# Side-chain substitutions in a minibinder against an archaeal DUF2958 protein

The target was a DUF2958 domain-containing protein from Archaea, possibly a single domain of it: MSRKFCDLSSKDLALLPALTFDHSCIGQEIIFMHLYNKKGMNWYLAEYGPISKRFFGFFENKTDGLTSGQCRYEEILAWAKKGPDWEPLIDESWRPVAAGEIPILVEYIKLMILQPDLT

The starting design was a helical minibinder of 74 residues: SRAERNARRVRRAIAGYDPPVAAELRRIFERYRALDRAGRLGADQRQTFRELANAIVERDSADDLRRIVRILLQ

The two are predicted to dock like this:
């Protein structure tokens, strides 16, 4: 059984690179952690700020599709309140890989490159 | 430049807070931005300042921002 996201320690989270401010090259971000739940949600996490308790990453669900940006630690944690099938679980087989090399992220990243983030 | 664009993003976000909160955030942001540009921030202070700037742009609550500010001022 995969470990739950809620069981990660601050030491575990500190293994992710520190949160940066400017994310202009999202395809080059290394995804160090993948979370999933039984409801088809996926979190691809690249950076973590332990002071603000924020991740930078990519987020997928069946209703809204794929997005990228920042997400608070407590927002991920809160999905468990919806029921056991919503609990974020750690993908224990995950190996760090660039976001642009992950097939389900590739199309999204191409669209974001074609639509410059000027504002 | 990138630094100037980033500062404009933060200043715009600060203006969205209630006036007393915005005034305090502006004072702290400009002070620490000046220190950062002068090379006077240690690595931990620079990271805390960066995370404060992120939290401001993401519209975190005044209470959450105050917590980060306390860490920055230590």
């Amino acid at each position: 059984m995969s470990r739950k996201f809620c069981d990660l320690s601050s030491k575990d989270l500190a293994l992710l690179p520190a949160l940066t401010f400017d994310h202009s090259c999202i395809g080059q971000e290394i995804i160090f952690m993948h979370l999933y739940n039984k409801k088809g949600m996926n979190w691809y996490l690249a950076e973590y700020g332990p002071i603000s308790k924020r991740f930078f990453g990519f987020f997928e669900n069946k209703t809204d599709g794929l997005t990228s940006g920042q997400c608070r630690y407590e927002e991920i944690l809160a999905w468990a309140k919806k029921g056991p099938d919503w609990e974020p679980l750690i993908d224990e087989s995950w190996r760090p890989v660039a976001a642009g090399e992950i097939p389900i992220l590739v199309e999204y990243i191409k669209l974001m490159i074609l639509q410059p983030d000027l504002t | 430049s990138r630094a100037e664009r980033n500062a404009r993003r933060v200043r715009r976000a600060i203006a969205g807070y209630d006036p007393p909160v915005a005034a305090e955030l502006r004072r702290i942001f400009e002070r620490y931005r000046a220190l950062d540009r002068a090379g006077r921030l240690g690595a931990d202070q620079r990271q805390t300042f960066r995370e404060l700037a992120n939290a401001i742009v993401e519209r975190d609550s005044a209470d959450d921002l105050r917590r980060i500010v306390r860490i920055l001022l230590q």

The site comprised a target loop bearing Ala18, Leu19, Thr20, Phe21 and Asp22, a second loop bearing Ile51 and Ser52, and the strand residues Gly49, Arg54, Gln70 and Arg72. Binder helix 1 lay against target Phe21 and Asp22, helix 3 spanned both loops and the strands, and helix 4 met target Ile51, Ser52 and Arg72. All structures and outcomes here were computed, and no affinity was measured. Each step was made on, and compared with, the current lead, initially the starting design.

Step 1. R2I+N6S+E58Y was predicted to impair binding. In binder helix 1, Ile2 could not keep the salt bridge from Arg2 to target Asp22, although Ser6 hydrogen-bonded to that carboxylate and still packed against target Phe21. In helix 3, Tyr58 lay against target Arg54 and Gln70, as Glu58 had. Poorer charge pairing may have contributed, but the substitutions were not separated, and none was kept.

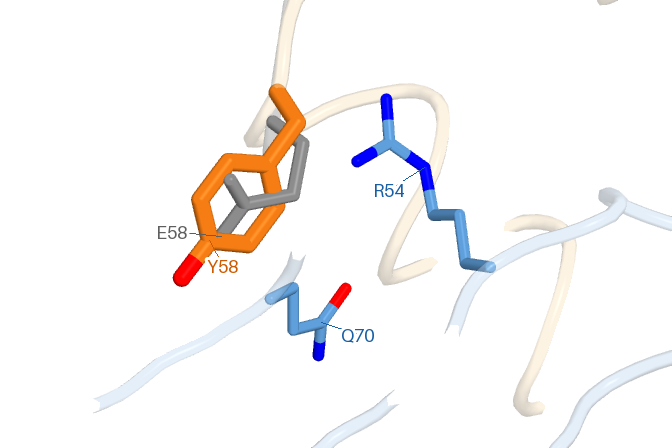
E58Y beside target Arg54 and Gln70, with the old side chain gray, the new one orange and target residues blue, as in all close-ups. Dashes in these pictures mark polar contacts in a single prediction; the description keeps to bonds found in a majority of the models.

Step 2. With R67L, the modelled interaction became much weaker. Arg67 in binder helix 4 had donated a hydrogen bond to the backbone of target Ile51, which a leucine side chain cannot do. The variant could not be placed reliably on the target, suggesting that this bond helped to position the binder. Arg67 was retained.

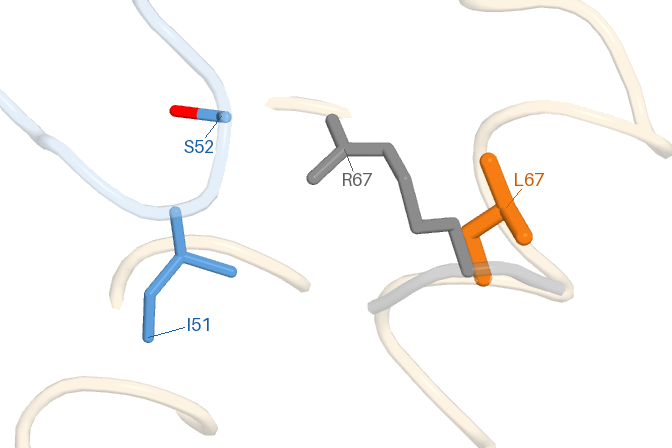
R67L with target Ile51 and Ser52.

Step 3. N6R was predicted to improve binding and became the current lead. Arg6 in binder helix 1 only grazed target Phe21, against which Asn6 had packed. Binder Arg9 and Val10 also lost their packing on that ring, and Arg2 its packing on target Asp22, while binder Glu51 gained packing on target Ser52. Extra positive charge near Asp22 may have helped, but these contacts did not explain the gain.

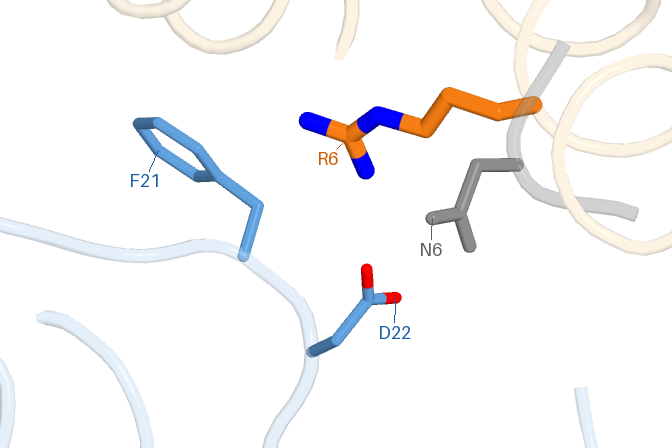
N6R with target Phe21 and Asp22.

Step 4. R6N+R8A+Y32F+A53M strengthened the modelled interaction, and all four were carried forward. The restored binder Asn6 packed against target Phe21 and Asp22 and hydrogen-bonded to the latter, and Arg2, Arg9 and Val10 recovered their packing. In helix 3, Met53 reached target Phe21, whereas Ala53 had made no consistent contact in the preceding lead. Binder positions 8 and 32 had no lasting target contact before or after. Fuller enclosure of the aromatic ring was a plausible cause, although no single substitution could be credited.

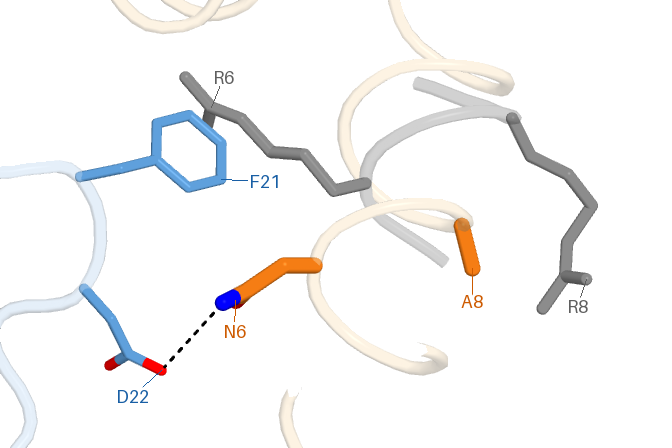
R6N+R8A with target Phe21 and Asp22.

Step 5. M53I weakened the modelled interaction and was discarded. Both side chains packed against target Phe21 from binder helix 3, so the contacts alone did not account for the difference. Flexible, unbranched methionine may have fitted the ring better than isoleucine, which branches close to the backbone.

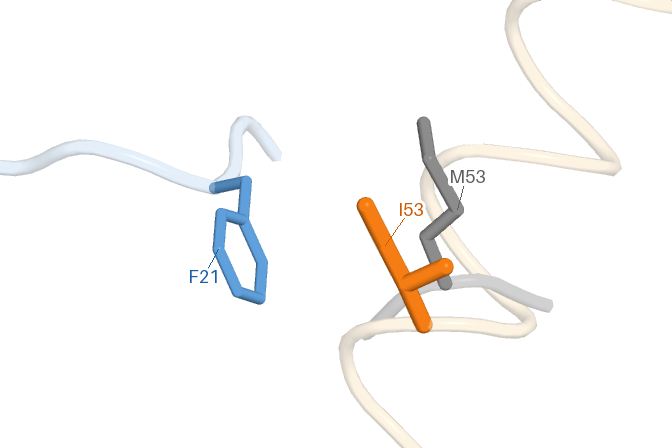
M53I with target Phe21.

Step 6. N6Q+M53K+E58F was predicted to impair binding severely. Binder Gln6 kept the hydrogen bond to target Asp22 but no longer packed against it, and binder Arg2 and Arg9 lost packing on target Asp22 and Phe21, respectively. Lys53 still touched Phe21, but brought a charge to a nonpolar contact, while Phe58 took over the packing on target Arg54 and Gln70. A looser fit around the Phe21 loop was one possible explanation, and the set was dropped.

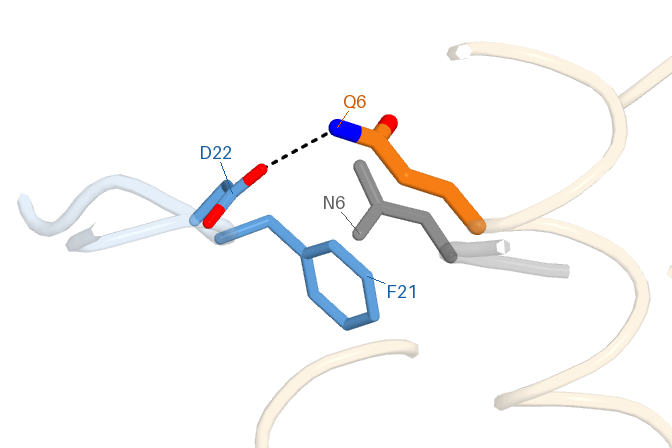
N6Q with target Phe21 and Asp22.

Step 7. For V57E, the modelled interaction was weaker, and valine stayed. Glu57 in binder helix 3 packed against target Phe21 just as Val57 had. A carboxylate is costly to shield from water, and the aromatic ring offered no compensating charge, which may explain the result.

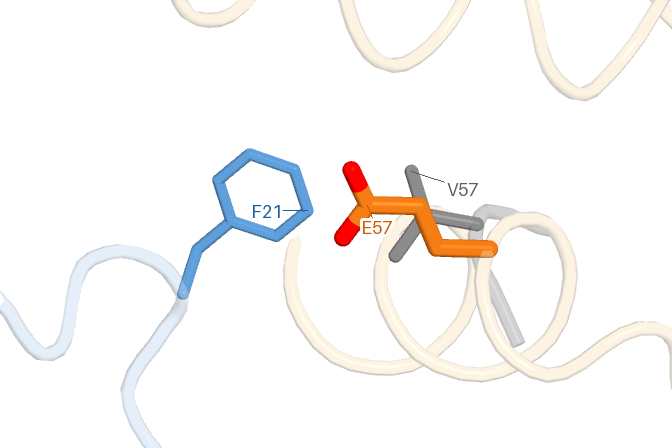
V57E with target Phe21.

Step 8. Q47N was predicted to improve binding and was adopted. The shorter amide in binder helix 3 gave up a hydrogen bond to the backbone of target Leu19 and packed against target Ala18 instead. Binder Glu51 gained packing on target Leu19 and binder Ile71 on target Ile51, while binder Ile68 lost its packing on target Ser52. A small resettling of the helices may therefore have outweighed the lost bond.

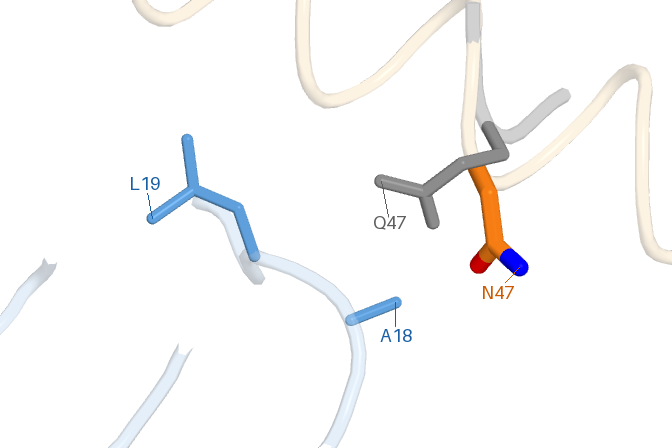
Q47N with target Ala18 and Leu19.

Step 9. R2H+R9W+E51N+E58Q left the modelled interaction far weaker and was rejected. The binder took a different pose, with none of the new residues in sustained contact with the target. Binder Arg2 had paired with target Asp22, Arg9 had packed on target Phe21, and Glu58 on target Arg54 and Gln70. Binder Glu51 had hydrogen-bonded to the backbone of target Ile51 and Ser52 and to the Ser52 side chain. Losing that network could have dislodged the binder, but four simultaneous changes left the cause open.

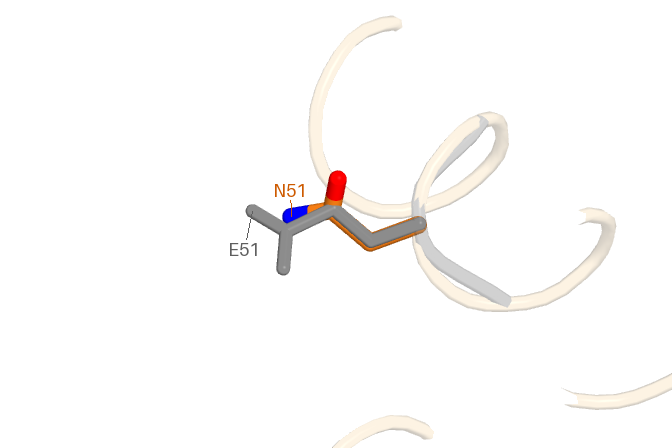
E51N, with the previous binder overlaid on the new pose and no target residue near enough to draw.

Step 10. V57F was predicted to impair binding and was not kept. Despite its size, binder Phe57 made only glancing contact with target Phe21, where Val57 had packed. Together with V57E, this suggested that the position needed a compact side chain as well as a nonpolar one.

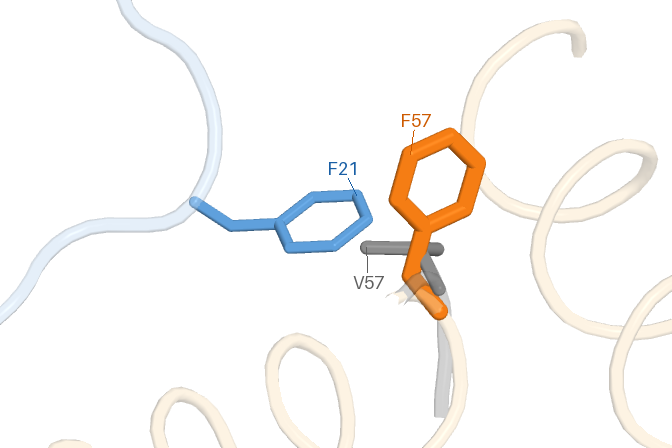
V57F with target Phe21.

Step 11. A55S left predicted binding essentially unchanged, and the current lead stood. Ala55 in binder helix 3 had only brushed target Arg54, and Ser55 brushed both that residue and target Ser52. The added hydroxyl formed no hydrogen bond with the target, consistent with a peripheral position.

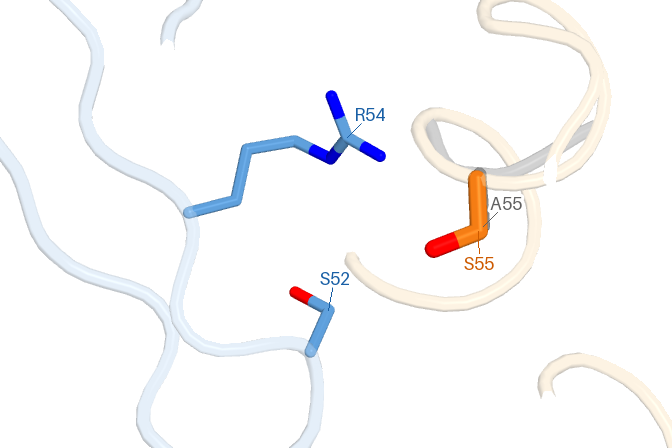
A55S with target Ser52 and Arg54.

Step 12. With V10M+R50N+E58L, the modelled interaction grew stronger, and this variant became the current lead. Binder Met10 preserved the packing on target Phe21, and Asn50 packed against target Thr20, where Arg50 had by then made only marginal contact. Leu58 lay against target Arg54 and Gln70, whose side-chain methylene groups can accommodate a nonpolar neighbor. Binder Arg9 gained a hydrogen bond to the target Phe21 backbone, while binder Asn54 lost packing on target Phe21 and Gln70. The benefit could be assigned only to the combination.

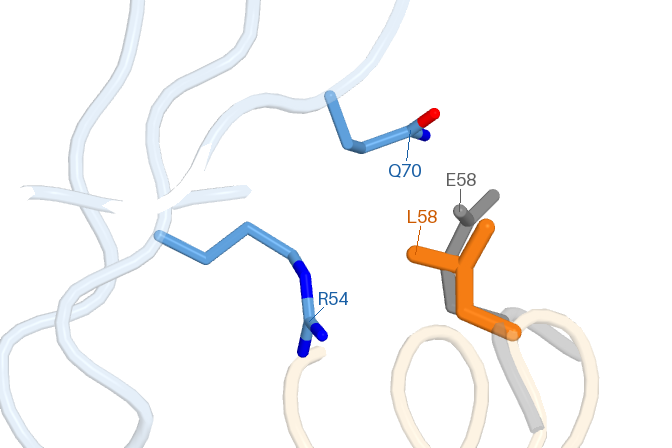
E58L with target Arg54 and Gln70.

Step 13. N50G made little difference to the modelled interaction, so Asn50 remained. Removing this helix 3 side chain abolished its packing on target Thr20 and left only a faint contact with target Leu19, against which binder Glu51 also ceased to pack. The asparagine side chain itself thus seemed to contribute little.

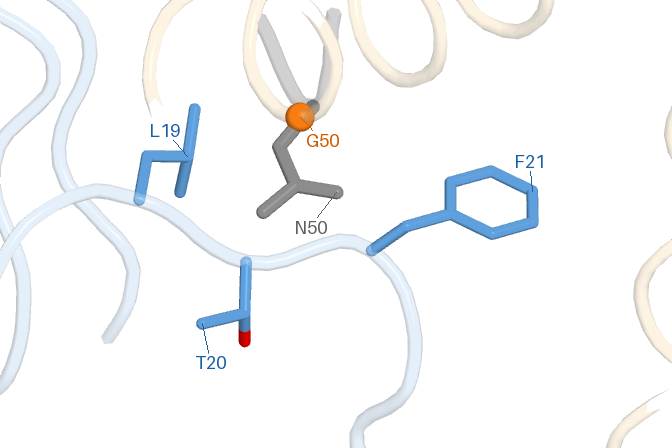
N50G with target Leu19, Thr20 and Phe21.

Step 14. E51K+N54R+L58M was predicted to impair binding greatly and was discarded. The pose changed, and all three helix 3 positions lost stable contact with the target. Lys51 reversed the charge of the binder residue that had engaged the target Ile51–Ser52 loop. Binder Arg54 replaced an asparagine that had hydrogen-bonded to the target Thr20 backbone and to target Gln70. Either change could have disrupted the central polar contacts, and the part played by Met58 was unresolved.

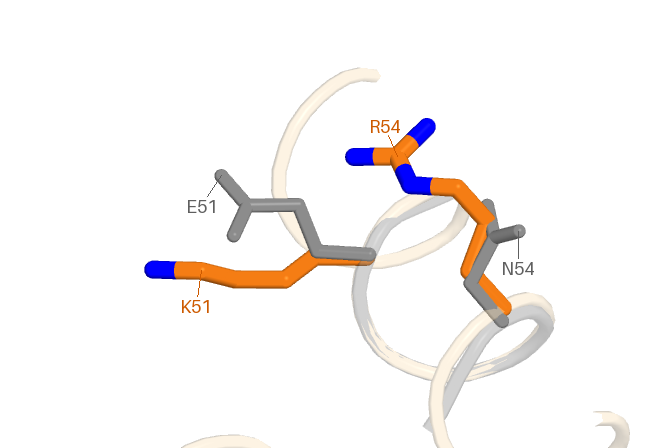
E51K+N54R, with the previous binder superimposed on the new pose and no target residue within drawing range.

Step 15. E51A alone made the modelled interaction much weaker and was rejected. Binder Glu51 had packed against target Leu19, Gly49 and Ile51 while hydrogen-bonding to the Ile51–Ser52 backbone and to the Ser52 side chain. Alanine maintained none of these contacts, and the binder adopted another pose. This single substitution implicated the glutamate as an anchor.

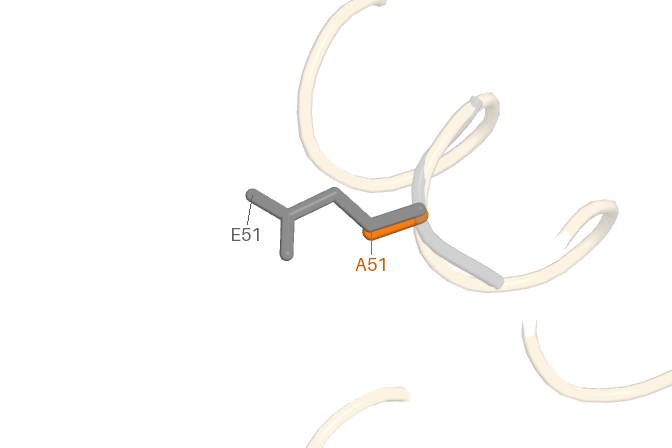
E51A, with the earlier binder laid over the new pose and no target residue close enough to appear.

Step 16. For E51D, a large loss of binding was predicted, and glutamate was retained. Binder Asp51 preserved the hydrogen bonds to target Ile51 and Ser52 and packed against Ser52, but lost the packing on target Leu19, Gly49 and Ile51. Binder Ile68 gained packing on target Ile51. A carboxylate was therefore insufficient, and the extra methylene of glutamate probably supplied necessary reach and packing.

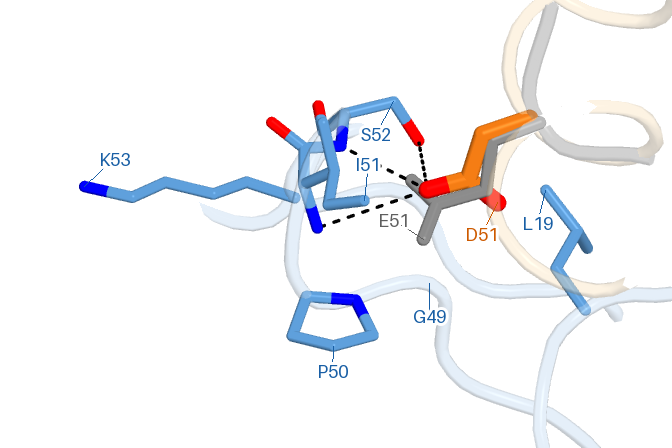
E51D with target Leu19, Gly49, Pro50, Ile51, Ser52 and Lys53.

Step 17. Predicted binding was about the same with R2N, which was not carried forward. Binder Asn2 kept the hydrogen bond that Arg2 had made to target Ser24, but lost the salt bridge and packing with target Asp22. Binder Arg9 also lost its bond to the target Phe21 backbone. The salt bridge thus appeared dispensable in this design, perhaps because water competes for charges near the exposed end of a helix.

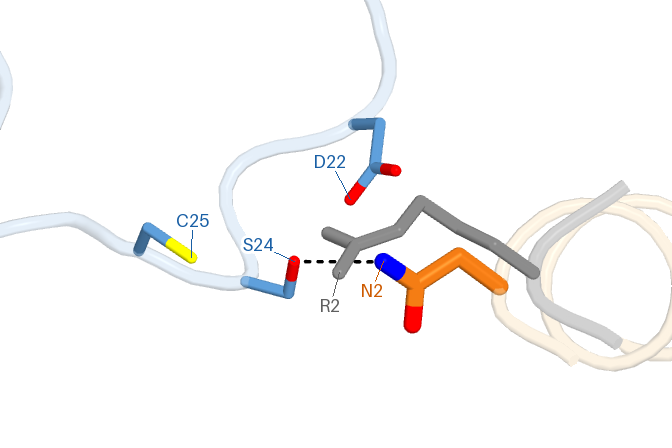
R2N with target Asp22, Ser24 and Cys25.

Step 18. E51Q+A55K+L58Q sharply weakened the modelled interaction and was dropped. The pose shifted, leaving none of the three helix 3 residues in regular contact with the target. Binder Gln51 had the length of glutamate but lacked its charge and second acceptor oxygen. Lys55 introduced positive charge at a position that had bordered target Arg54, and Gln58 replaced the leucine packed against target Arg54 and Gln70. The result agreed with a need for binder Glu51, without isolating it.

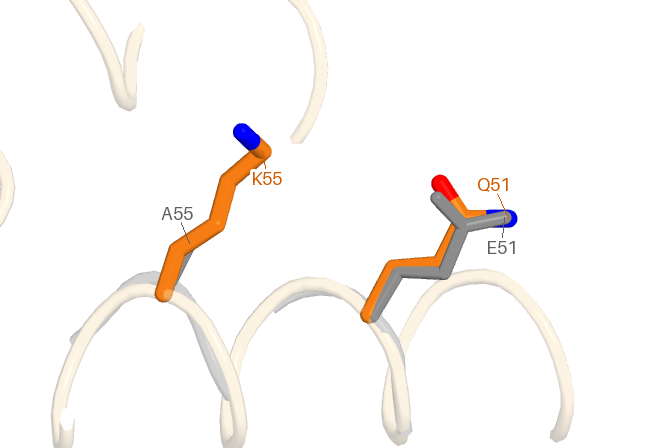
E51Q+A55K, with the previous binder overlaid on the new pose and no target residue near enough to show.

The best design overall came from step 12 and differed from the start by R8A+V10M+Y32F+Q47N+R50N+A53M+E58L. It had a confidently modelled interface and was predicted to bind far better than the starting design.

Its sequence was: SRAERNAARMRRAIAGYDPPVAAELRRIFERFRALDRAGRLGADQRNTFNELMNAIVLRDSADDLRRIVRILLQ

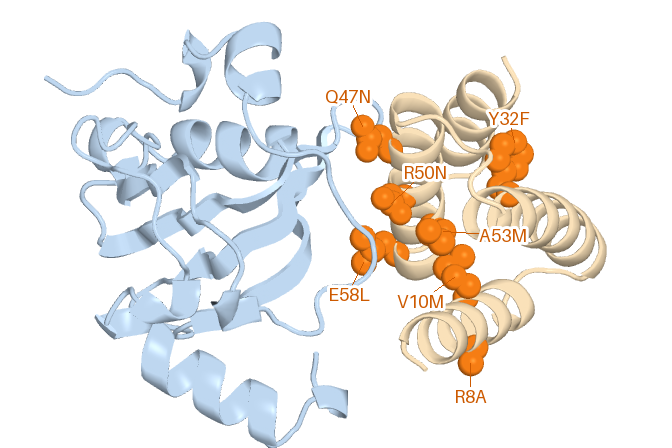
The whole final complex, with the target pale blue, the binder pale orange and side chains that differ from the start shown as orange spheres.

The predictions favored, above all, two binder contacts with the target Ile51–Ser52 loop: Glu51, with both its carboxylate and its full length, and Arg67, donating a hydrogen bond to the backbone. Shortening the former or making either nonpolar was heavily penalized, and every combination that replaced Glu51 also fared much worse. Binder Asn54 bonded to target Thr20 and Gln70, and binder Asp60 and Asp64 paired with the target strand arginines, although none of these was tested alone.

Around target Phe21, the predictions favored fitted nonpolar packing, with flexible Met53 and compact Val57 on the binder, accompanied by Asn6, Arg9 and Met10. Asparagine was preferred to glutamine at binder position 47. Leucine at 58 belonged to a favored combination, whereas aromatic residues there appeared only in disfavored ones. Binder positions 2, 50 and 55 tolerated the single changes to asparagine, glycine and serine, respectively. Beside target Phe21, the predictions argued against isoleucine at binder position 53 and against a carboxylate or bulky ring at 57.